Designing a nanobody against a bacterial arsenate reductase

The starting design was a nanobody with this sequence: QVQLVESGGGLVQPGGSLRLSCAASGFTFSNYPMTWVRQAPGKGPEWIAVIDDGGRIARTDSTKGRFTISRDNAKNTLYLQMTSLKPEDTALYYCAKLDHVVTDDYYGYRGPGTQVTVSS

Its target was a bacterial arsenate reductase, or one domain of it: MTCGKTREFLAQKGITAKTIIDARKERFGAEAALKLTEEVSEVIAAKGKKVVRFNLAKDKPSRDDLLAVLMGPSGNLRAPTLRKGKKLLVGFEPTAYAEVLG

The two are predicted to dock like this:
């Protein structure tokens, strides 16, 4: 609540969150993208009309396996990327989004 | 600078309908996925629906049959059509522009919201 409230307040004013996101495209490079996966148990990536799923504990994907689904042609994390609880959705795919939205 | 302004909220009886609007400016609206989020007092934010730049839609299961997200790119406006409203739908509803990364406690650049109150 408190952390989310503070972030929502700042996002409502368009100060911190927008400035951070707009400042550097490269901050969502390979290292930043891999860091996001450390916070989750499952990665769900849109690939065309299909999804690629990793259960990180069971599938134990390599760094290269993860980057192959995380990174776009520019070498940056694919947009949009959504973290909801222990799931990370990479790219927009309506079925995967509906699953995570609940 | 990005601005999002919601409207269309208000007091409505159970079973009623409302259409929320979100007027967008300061960015190329048609290039970005947009979302509706609601937050009831004392609760965390709840994602309602997402519509991408191509018109594909994802919705929460809890409101899937009653709430419809849409967009009019010529008017830079996002909509949420709500029907069969229930008291549990009472919340602040806000729209947000989906940025690069979105998390549980950050829903992208958002507007101030419009209050929807469903009560007898």
């Amino acid at each position: 609540m408190t952390c989310g409230k503070t972030r929502e307040f700042l996002a409502q004013k368009g100060i911190t969150a927008k400035t951070i996101i707009d400042a550097r495209k490269e901050r969502f490079g390979a290292e930043a993208a891999l860091k996001l996966t450390e916070e989750v148990s499952e990665v769900i990536a849109a690939k065309g009309k299909k999804v690629v799923r990793f259960n990180l504990a069971k599938d134990k994907p390599s760094r290269d396996d993860l980057l192959a689904v995380l990174m776009g042609p520019s070498g940056n994390l694919r947009a949009p990327t959504l973290r909801k609880g222990k799931k990370l959705l990479v790219g927009f795919e309506p079925t995967a989004y509906a699953e995570v939205l609940g | 600078q990005v601005q999002l302004v919601e409207s269309g909220g208000g007091l409505v009886q159970p079973g009623g309908s409302l259409r929320l609007s979100c007027a967008a400016s300061g960015f190329t609206f048609s290039n970005y996925p947009m979302t509706w989020v609601r937050q009831a007092p004392g609760k965390g934010p709840e994602w309602i629906a997402v519509i991408d730049d191509g018109g594909r839609i994802a919705r929460t299961d809890s409101t899937k049959g009653r709430f419809t997200i849409s967009r009019d790119n010529a008017k830079n406006t996002l909509y949420l059509q709500m029907t069969s409203l229930k008291p549990e739908d009472t919340a602040l509803y806000y729209c947000a522009k989906l940025d690069h990364v979105v998390t549980d406690d950050y829903y992208g650049y958002r507007g101030p919201g419009t209050q929807v109150t469903v009560s007898s």

Every structure here was predicted, and every effect came from a computed assessment of the interface rather than a measurement. Numbering runs sequentially along each chain, with no antibody scheme applied.

The nanobody's CDR3 lay along a target strand, with His100, Val102 and Asp104 pairing backbone to backbone with target Thr81 and Arg83. CDR2 covered target Phe92 and Pro94, while framework Thr60 and Asp61 held the target's last residue, Gly102. Each round changed the best design so far, which I call the template.

1. Relative to the template, Y107R made the predicted interaction weaker. Tyr107 in CDR3 had no steady target contact, and the arginine variant could not be placed with confidence, so the contacts offered no explanation. The change was dropped.

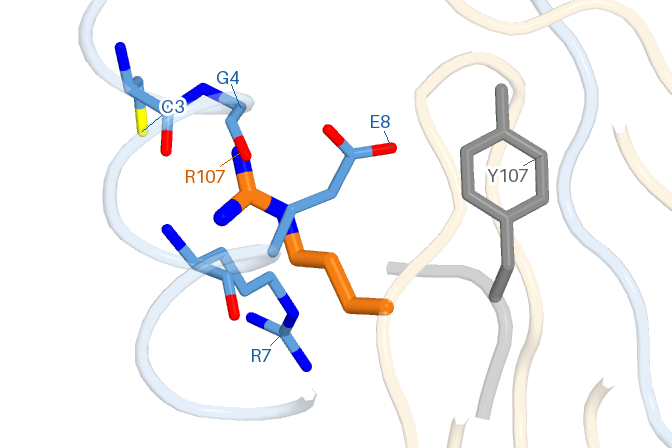
Y107R laid onto the earlier pose near target Cys3, Arg7 and Glu8, with the old side chain gray, the new one orange and target residues blue. In every panel, a dashed line is a polar contact in that particular model; the text follows the consensus of the predictions, so the two can differ.

2. P33T, V102I and T103D together gave a gain in predicted affinity. Binder position 33 in CDR1 still only grazed target Pro80, and Ile102 kept valine's strand pairing and contact with target Leu82. Binder Asp103 added a salt bridge to target Arg83, and as the pose shifted, binder Asp104 traded backbone hydrogen bonds for a salt bridge to target Lys84. Matching these basic residues with acids plausibly helped, though no change was isolated. This became the template.

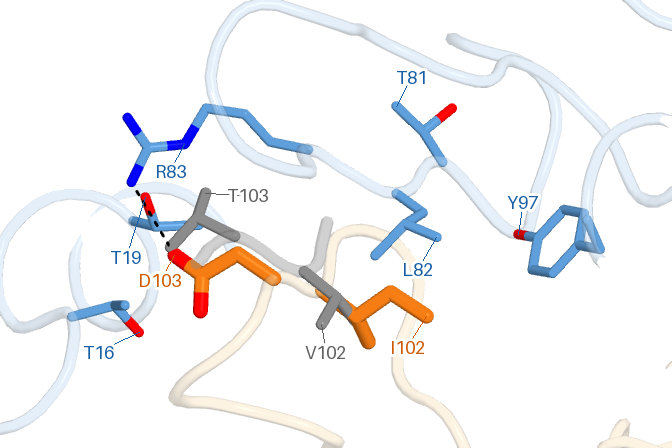
V102I and T103D beside target Thr81, Leu82, Arg83 and Tyr97.

3. With the template as the baseline, A58G, Y107K and G108P lowered predicted affinity. Ala58 in CDR2 had nestled among target Phe92, Pro94, Tyr97 and Ala98, whereas glycine only brushed Pro94, and other CDR2 residues slipped off Phe92. Binder positions 107 and 108 had no steady contact before or after. Lost hydrophobic packing was a possible cause, as was an altered CDR3 shape. None of the changes was kept.

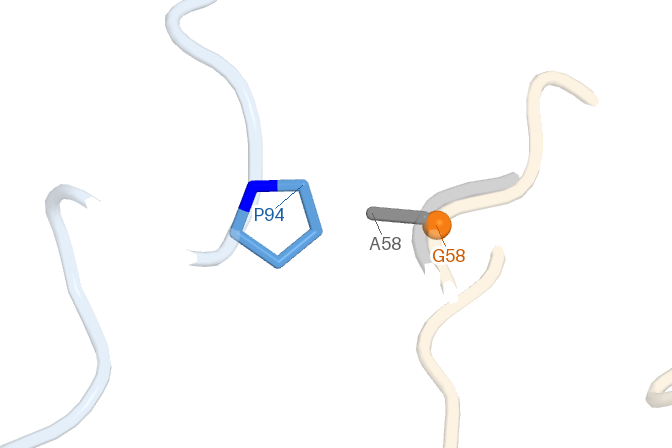
A58G near target Pro94, with the old binder laid onto the new pose.

4. The I57T variant was predicted to bind less strongly than the template and was set aside. Either side chain at this CDR2 position only skimmed target Phe92 and Pro94. However, binder Ala58 left Phe92, and binder Asp61 lost its backbone hydrogen bond to target Gly102. Isoleucine may have helped by positioning its neighbors.

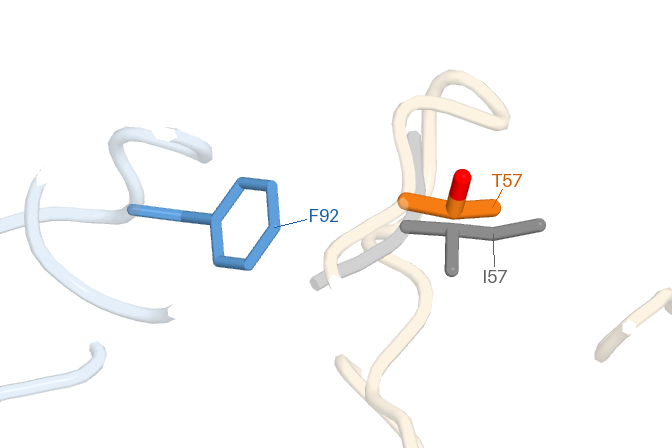
I57T beside target Phe92.

5. Relative to the template, H100G made the modelled interaction neither stronger nor weaker. His100 in CDR3 had rested on target Leu77 and Ala79 and hydrogen-bonded to the Leu77 backbone. Glycine kept only the backbone pairing with target Thr81, which suggested that the side chain was dispensable here. Histidine stayed.

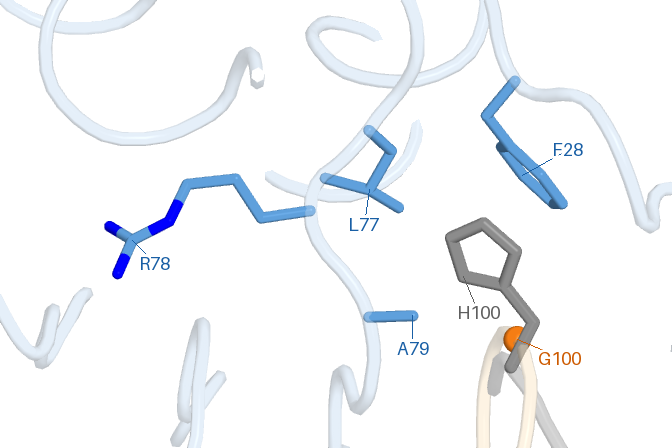
H100G with target Phe28, Leu77, Arg78 and Ala79.

6. Y109F came out about level in predicted affinity and was not adopted. Tyr109 in CDR3 had lightly touched target Cys3, and phenylalanine made a similarly faint contact with target Phe9. The hydroxyl apparently contributed little in this pose.

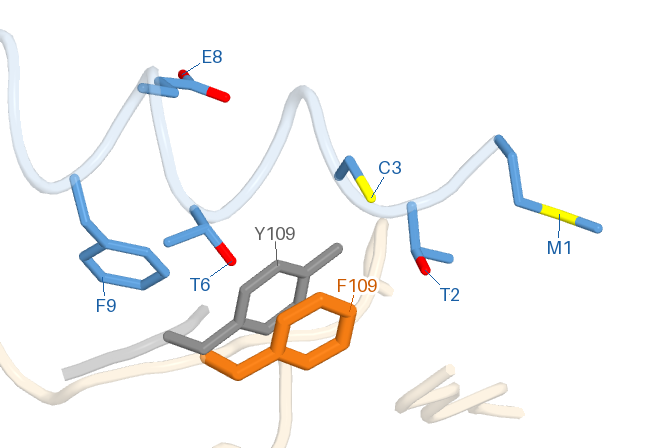
Y109F near target Cys3, Thr6, Glu8 and Phe9.

7. Against the template, I102P with G108N lowered predicted affinity. Binder Ile102 had paired with the backbone of target Thr81 and Arg83, while proline lost both bonds and leaned on target Leu36. Binder position 108 still had no steady contact. Proline lacks a backbone amide hydrogen, so disrupted strand pairing was the likely cause, though not an isolated one. Both changes were discarded.

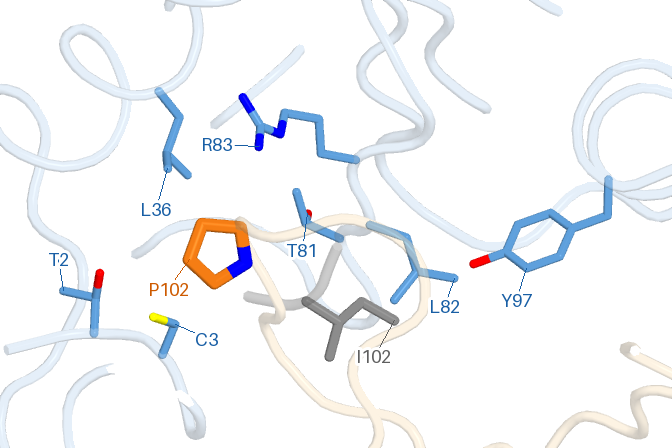
I102P with target Leu36, Thr81, Leu82 and Arg83.

8. The R56Y variant was predicted to bind far less strongly than the template. Arg56 in CDR2 had lain against target Phe92 and Pro94 and hydrogen-bonded to the Phe92 backbone. Tyrosine gave no reliable pose, so I can only infer that a rigid ring could not replace arginine's flexible reach. Arginine stayed.

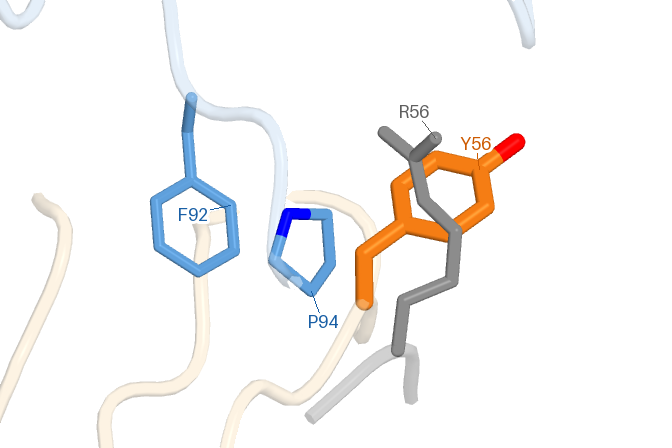
R56Y beside target Phe92 and Pro94.

9. Relative to the template, D104G weakened the predicted interaction. Asp104 in CDR3 had formed a salt bridge with target Lys84, whereas glycine made no lasting contact and the nanobody took a different pose. Losing the charge and loosening the loop could both have contributed. The template was unchanged.

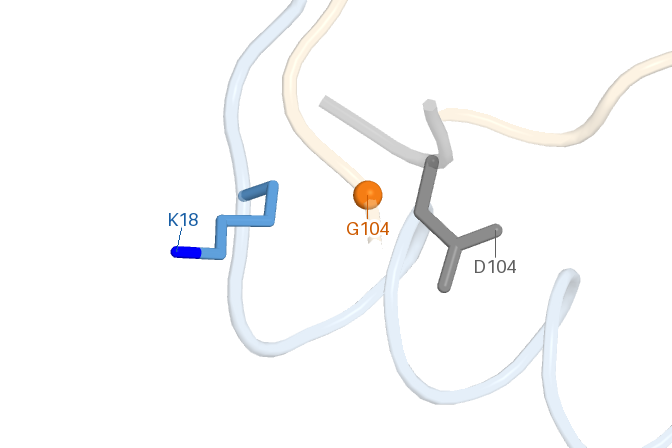
D104G near target Lys18, with the old binder laid onto the new pose.

10. I57T with D103T produced a loss in predicted affinity, and neither was kept. Binder position 57 remained marginal, while Thr103 lost the salt bridge to target Arg83 and hardly reached it. The bridge from binder Asp104 to target Lys84 went too. That fitted a role for the paired acids, but I57T had already done harm alone, so the share due to D103T was unclear.

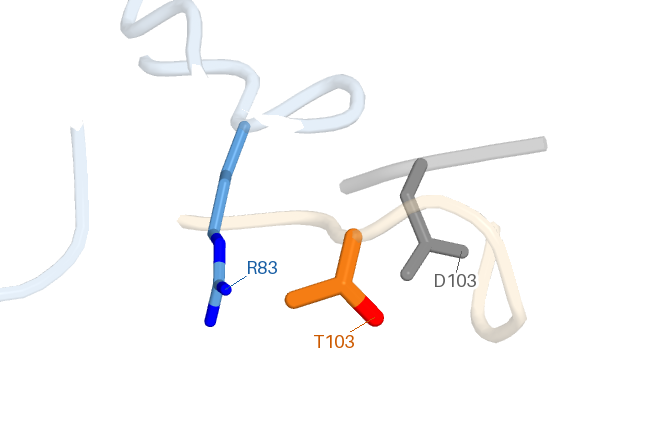
D103T beside target Arg83, with the old binder laid onto the new pose.

11. With the template as the baseline, R56W sharply lowered predicted affinity and was rejected. The variant could not be placed reliably, so nothing showed what replaced the hold of binder Arg56 on target Phe92 and Pro94. Both aromatic substitutions had now fared badly, suggesting that this position needed arginine's shape, charge or hydrogen bonding.

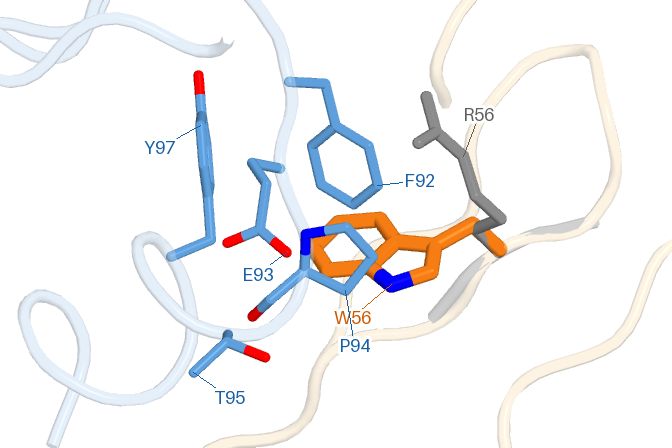
R56W laid onto the earlier pose near target Phe92, Glu93, Pro94 and Tyr97.

12. The A58W variant was predicted to bind more strongly than the template and replaced it. Like alanine, binder Trp58 contacted target Phe92, Tyr97 and Ala98. It gave up target Pro94 but reached Leu101 and hydrogen-bonded to the Gly102 backbone. The large indole probably filled this hydrophobic patch better, outweighing contacts that binder Arg56 and Asp61 lost as the pose shifted.

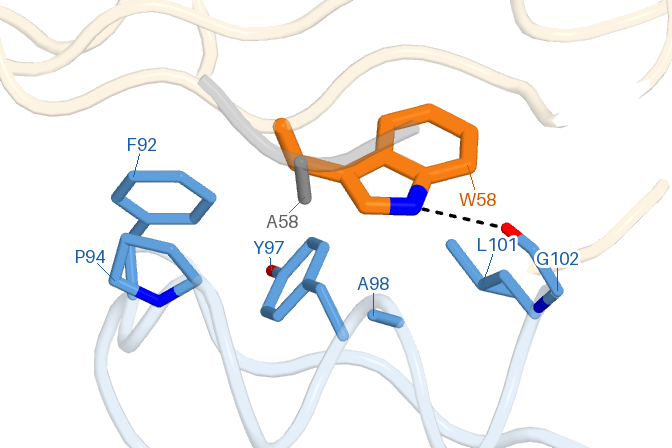
A58W among target Phe92, Pro94, Tyr97, Ala98, Leu101 and Gly102.

13. Relative to the template, D52E with Y106T made the predicted interaction much weaker. Asp52 in CDR2 had sat against target Phe92, which the longer glutamate scarcely touched. Binder position 106 went from no steady contact to grazing target Ala17. Binder Trp47 also lost target Tyr97 and Leu101, and binder Val101 lost target Phe28. Either change might have driven this shift, and both were dropped.

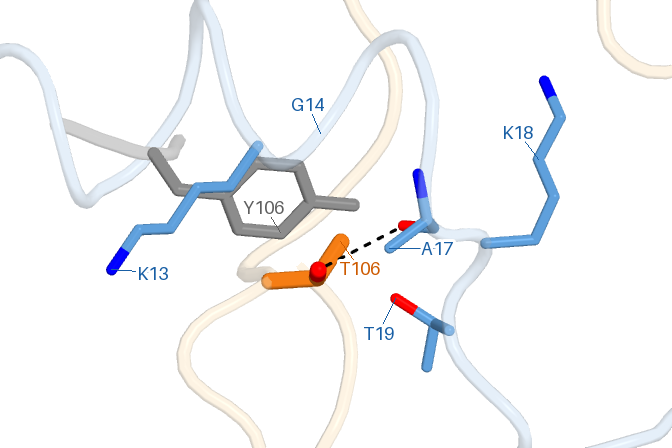
Y106T near target Lys13, Ala17 and Lys18, with the old binder laid onto the new pose.

14. D53S with I102F brought a gain in predicted affinity. Position 53 in CDR2 had no steady contact either way. Binder Phe102 preserved the strand pairing and the contact with target Leu82, and spread onto target Pro80, Thr81 and Tyr97. The ring's broader packing was the likelier explanation, although removing a charge at position 53 could have mattered. Both changes entered the template.

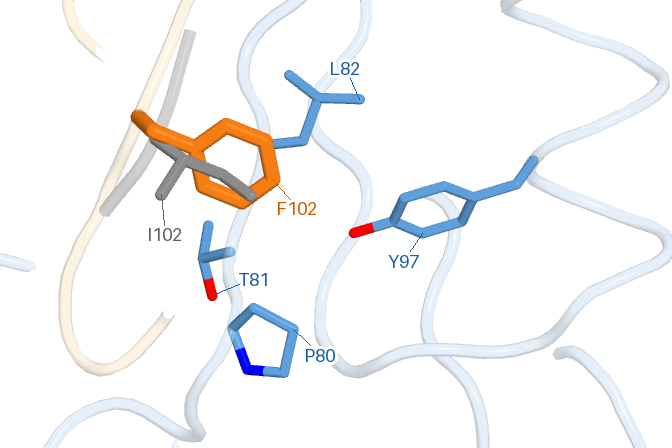
I102F with target Pro80, Thr81, Leu82 and Tyr97.

15. Against that template, D99Y raised predicted affinity and was carried forward. Asp99 in CDR3 had only brushed target Ala79, whereas tyrosine settled against target Ala23. In the shifted pose, target Glu26 gained a hydrogen bond from binder Tyr32 and a salt bridge from binder Lys97. Removing an acid may have eased the approach to Glu26, alongside the new packing.

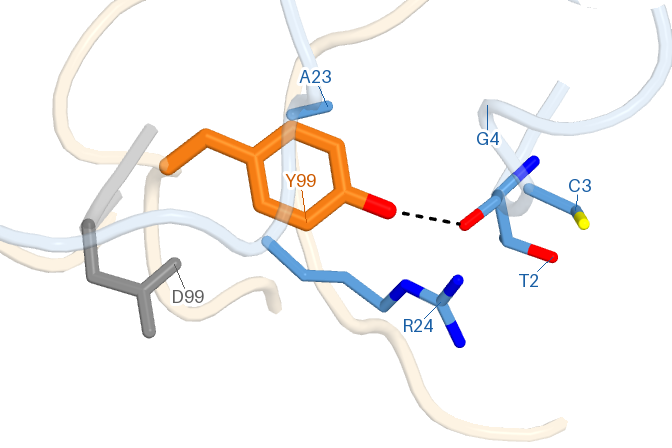
D99Y near target Ala23 and Arg24, with the old binder laid onto the new pose.

16. The Y32F variant was predicted to bind about as strongly as the template. Tyr32 in CDR1 had touched and hydrogen-bonded to target Glu26, while phenylalanine made no steady contact. That bond apparently added little, perhaps because water could replace it. Tyrosine stayed.

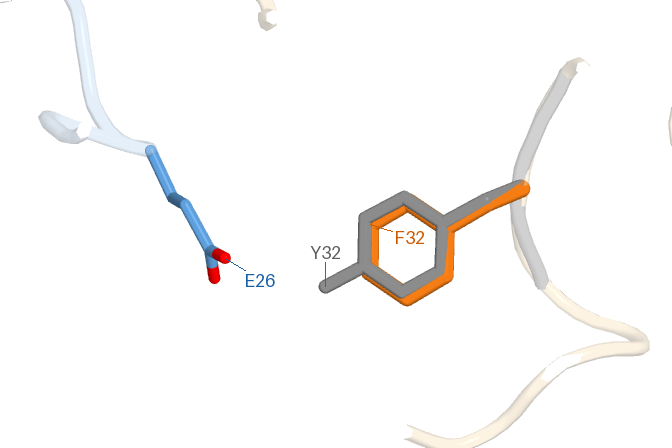
Y32F beside target Glu26, with the old binder laid onto the new pose.

The best design came from round 15 and carried P33T, D53S, A58W, D99Y, V102F and T103D. It was predicted to bind far better than the start, with a confidently modelled interface.

Its sequence was: QVQLVESGGGLVQPGGSLRLSCAASGFTFSNYTMTWVRQAPGKGPEWIAVIDSGGRIWRTDSTKGRFTISRDNAKNTLYLQMTSLKPEDTALYYCAKLYHVFDDDYYGYRGPGTQVTVSS

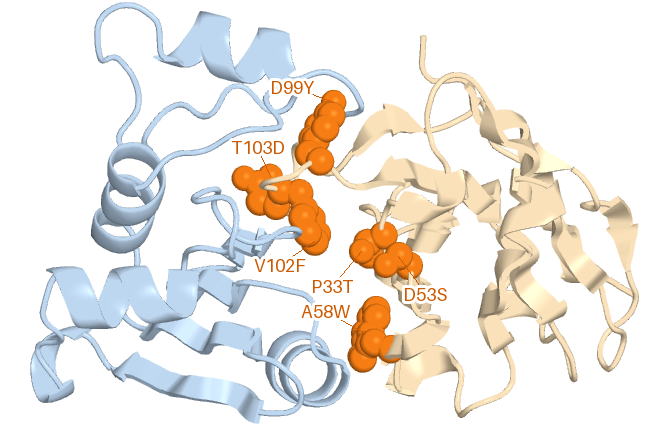
The final complex, with the target pale blue, the binder pale orange and side chains that differ from the start as orange spheres.

For this target, the predictions favored a CDR3 that paired with the backbone of target Thr81 and Arg83. The preferred loop had a large hydrophobic side chain at binder position 102, acids at 103 and 104 facing target Arg83 and Lys84, and tyrosine at 99 against target Ala23. In CDR2, they favored Trp58 on the hydrophobic patch around target Tyr97, with binder Arg56 and Asp52 retained beside target Phe92. The binder's His100 side chain and the hydroxyls of Tyr32 and Tyr109 seemed to matter little.

The predictions argued against aromatics at binder position 56, threonine at 57, glycine at 104 and arginine at 107. Proline at 102, glycine at 58 and glutamate at 52 also looked worth avoiding, though each was tried only alongside other changes.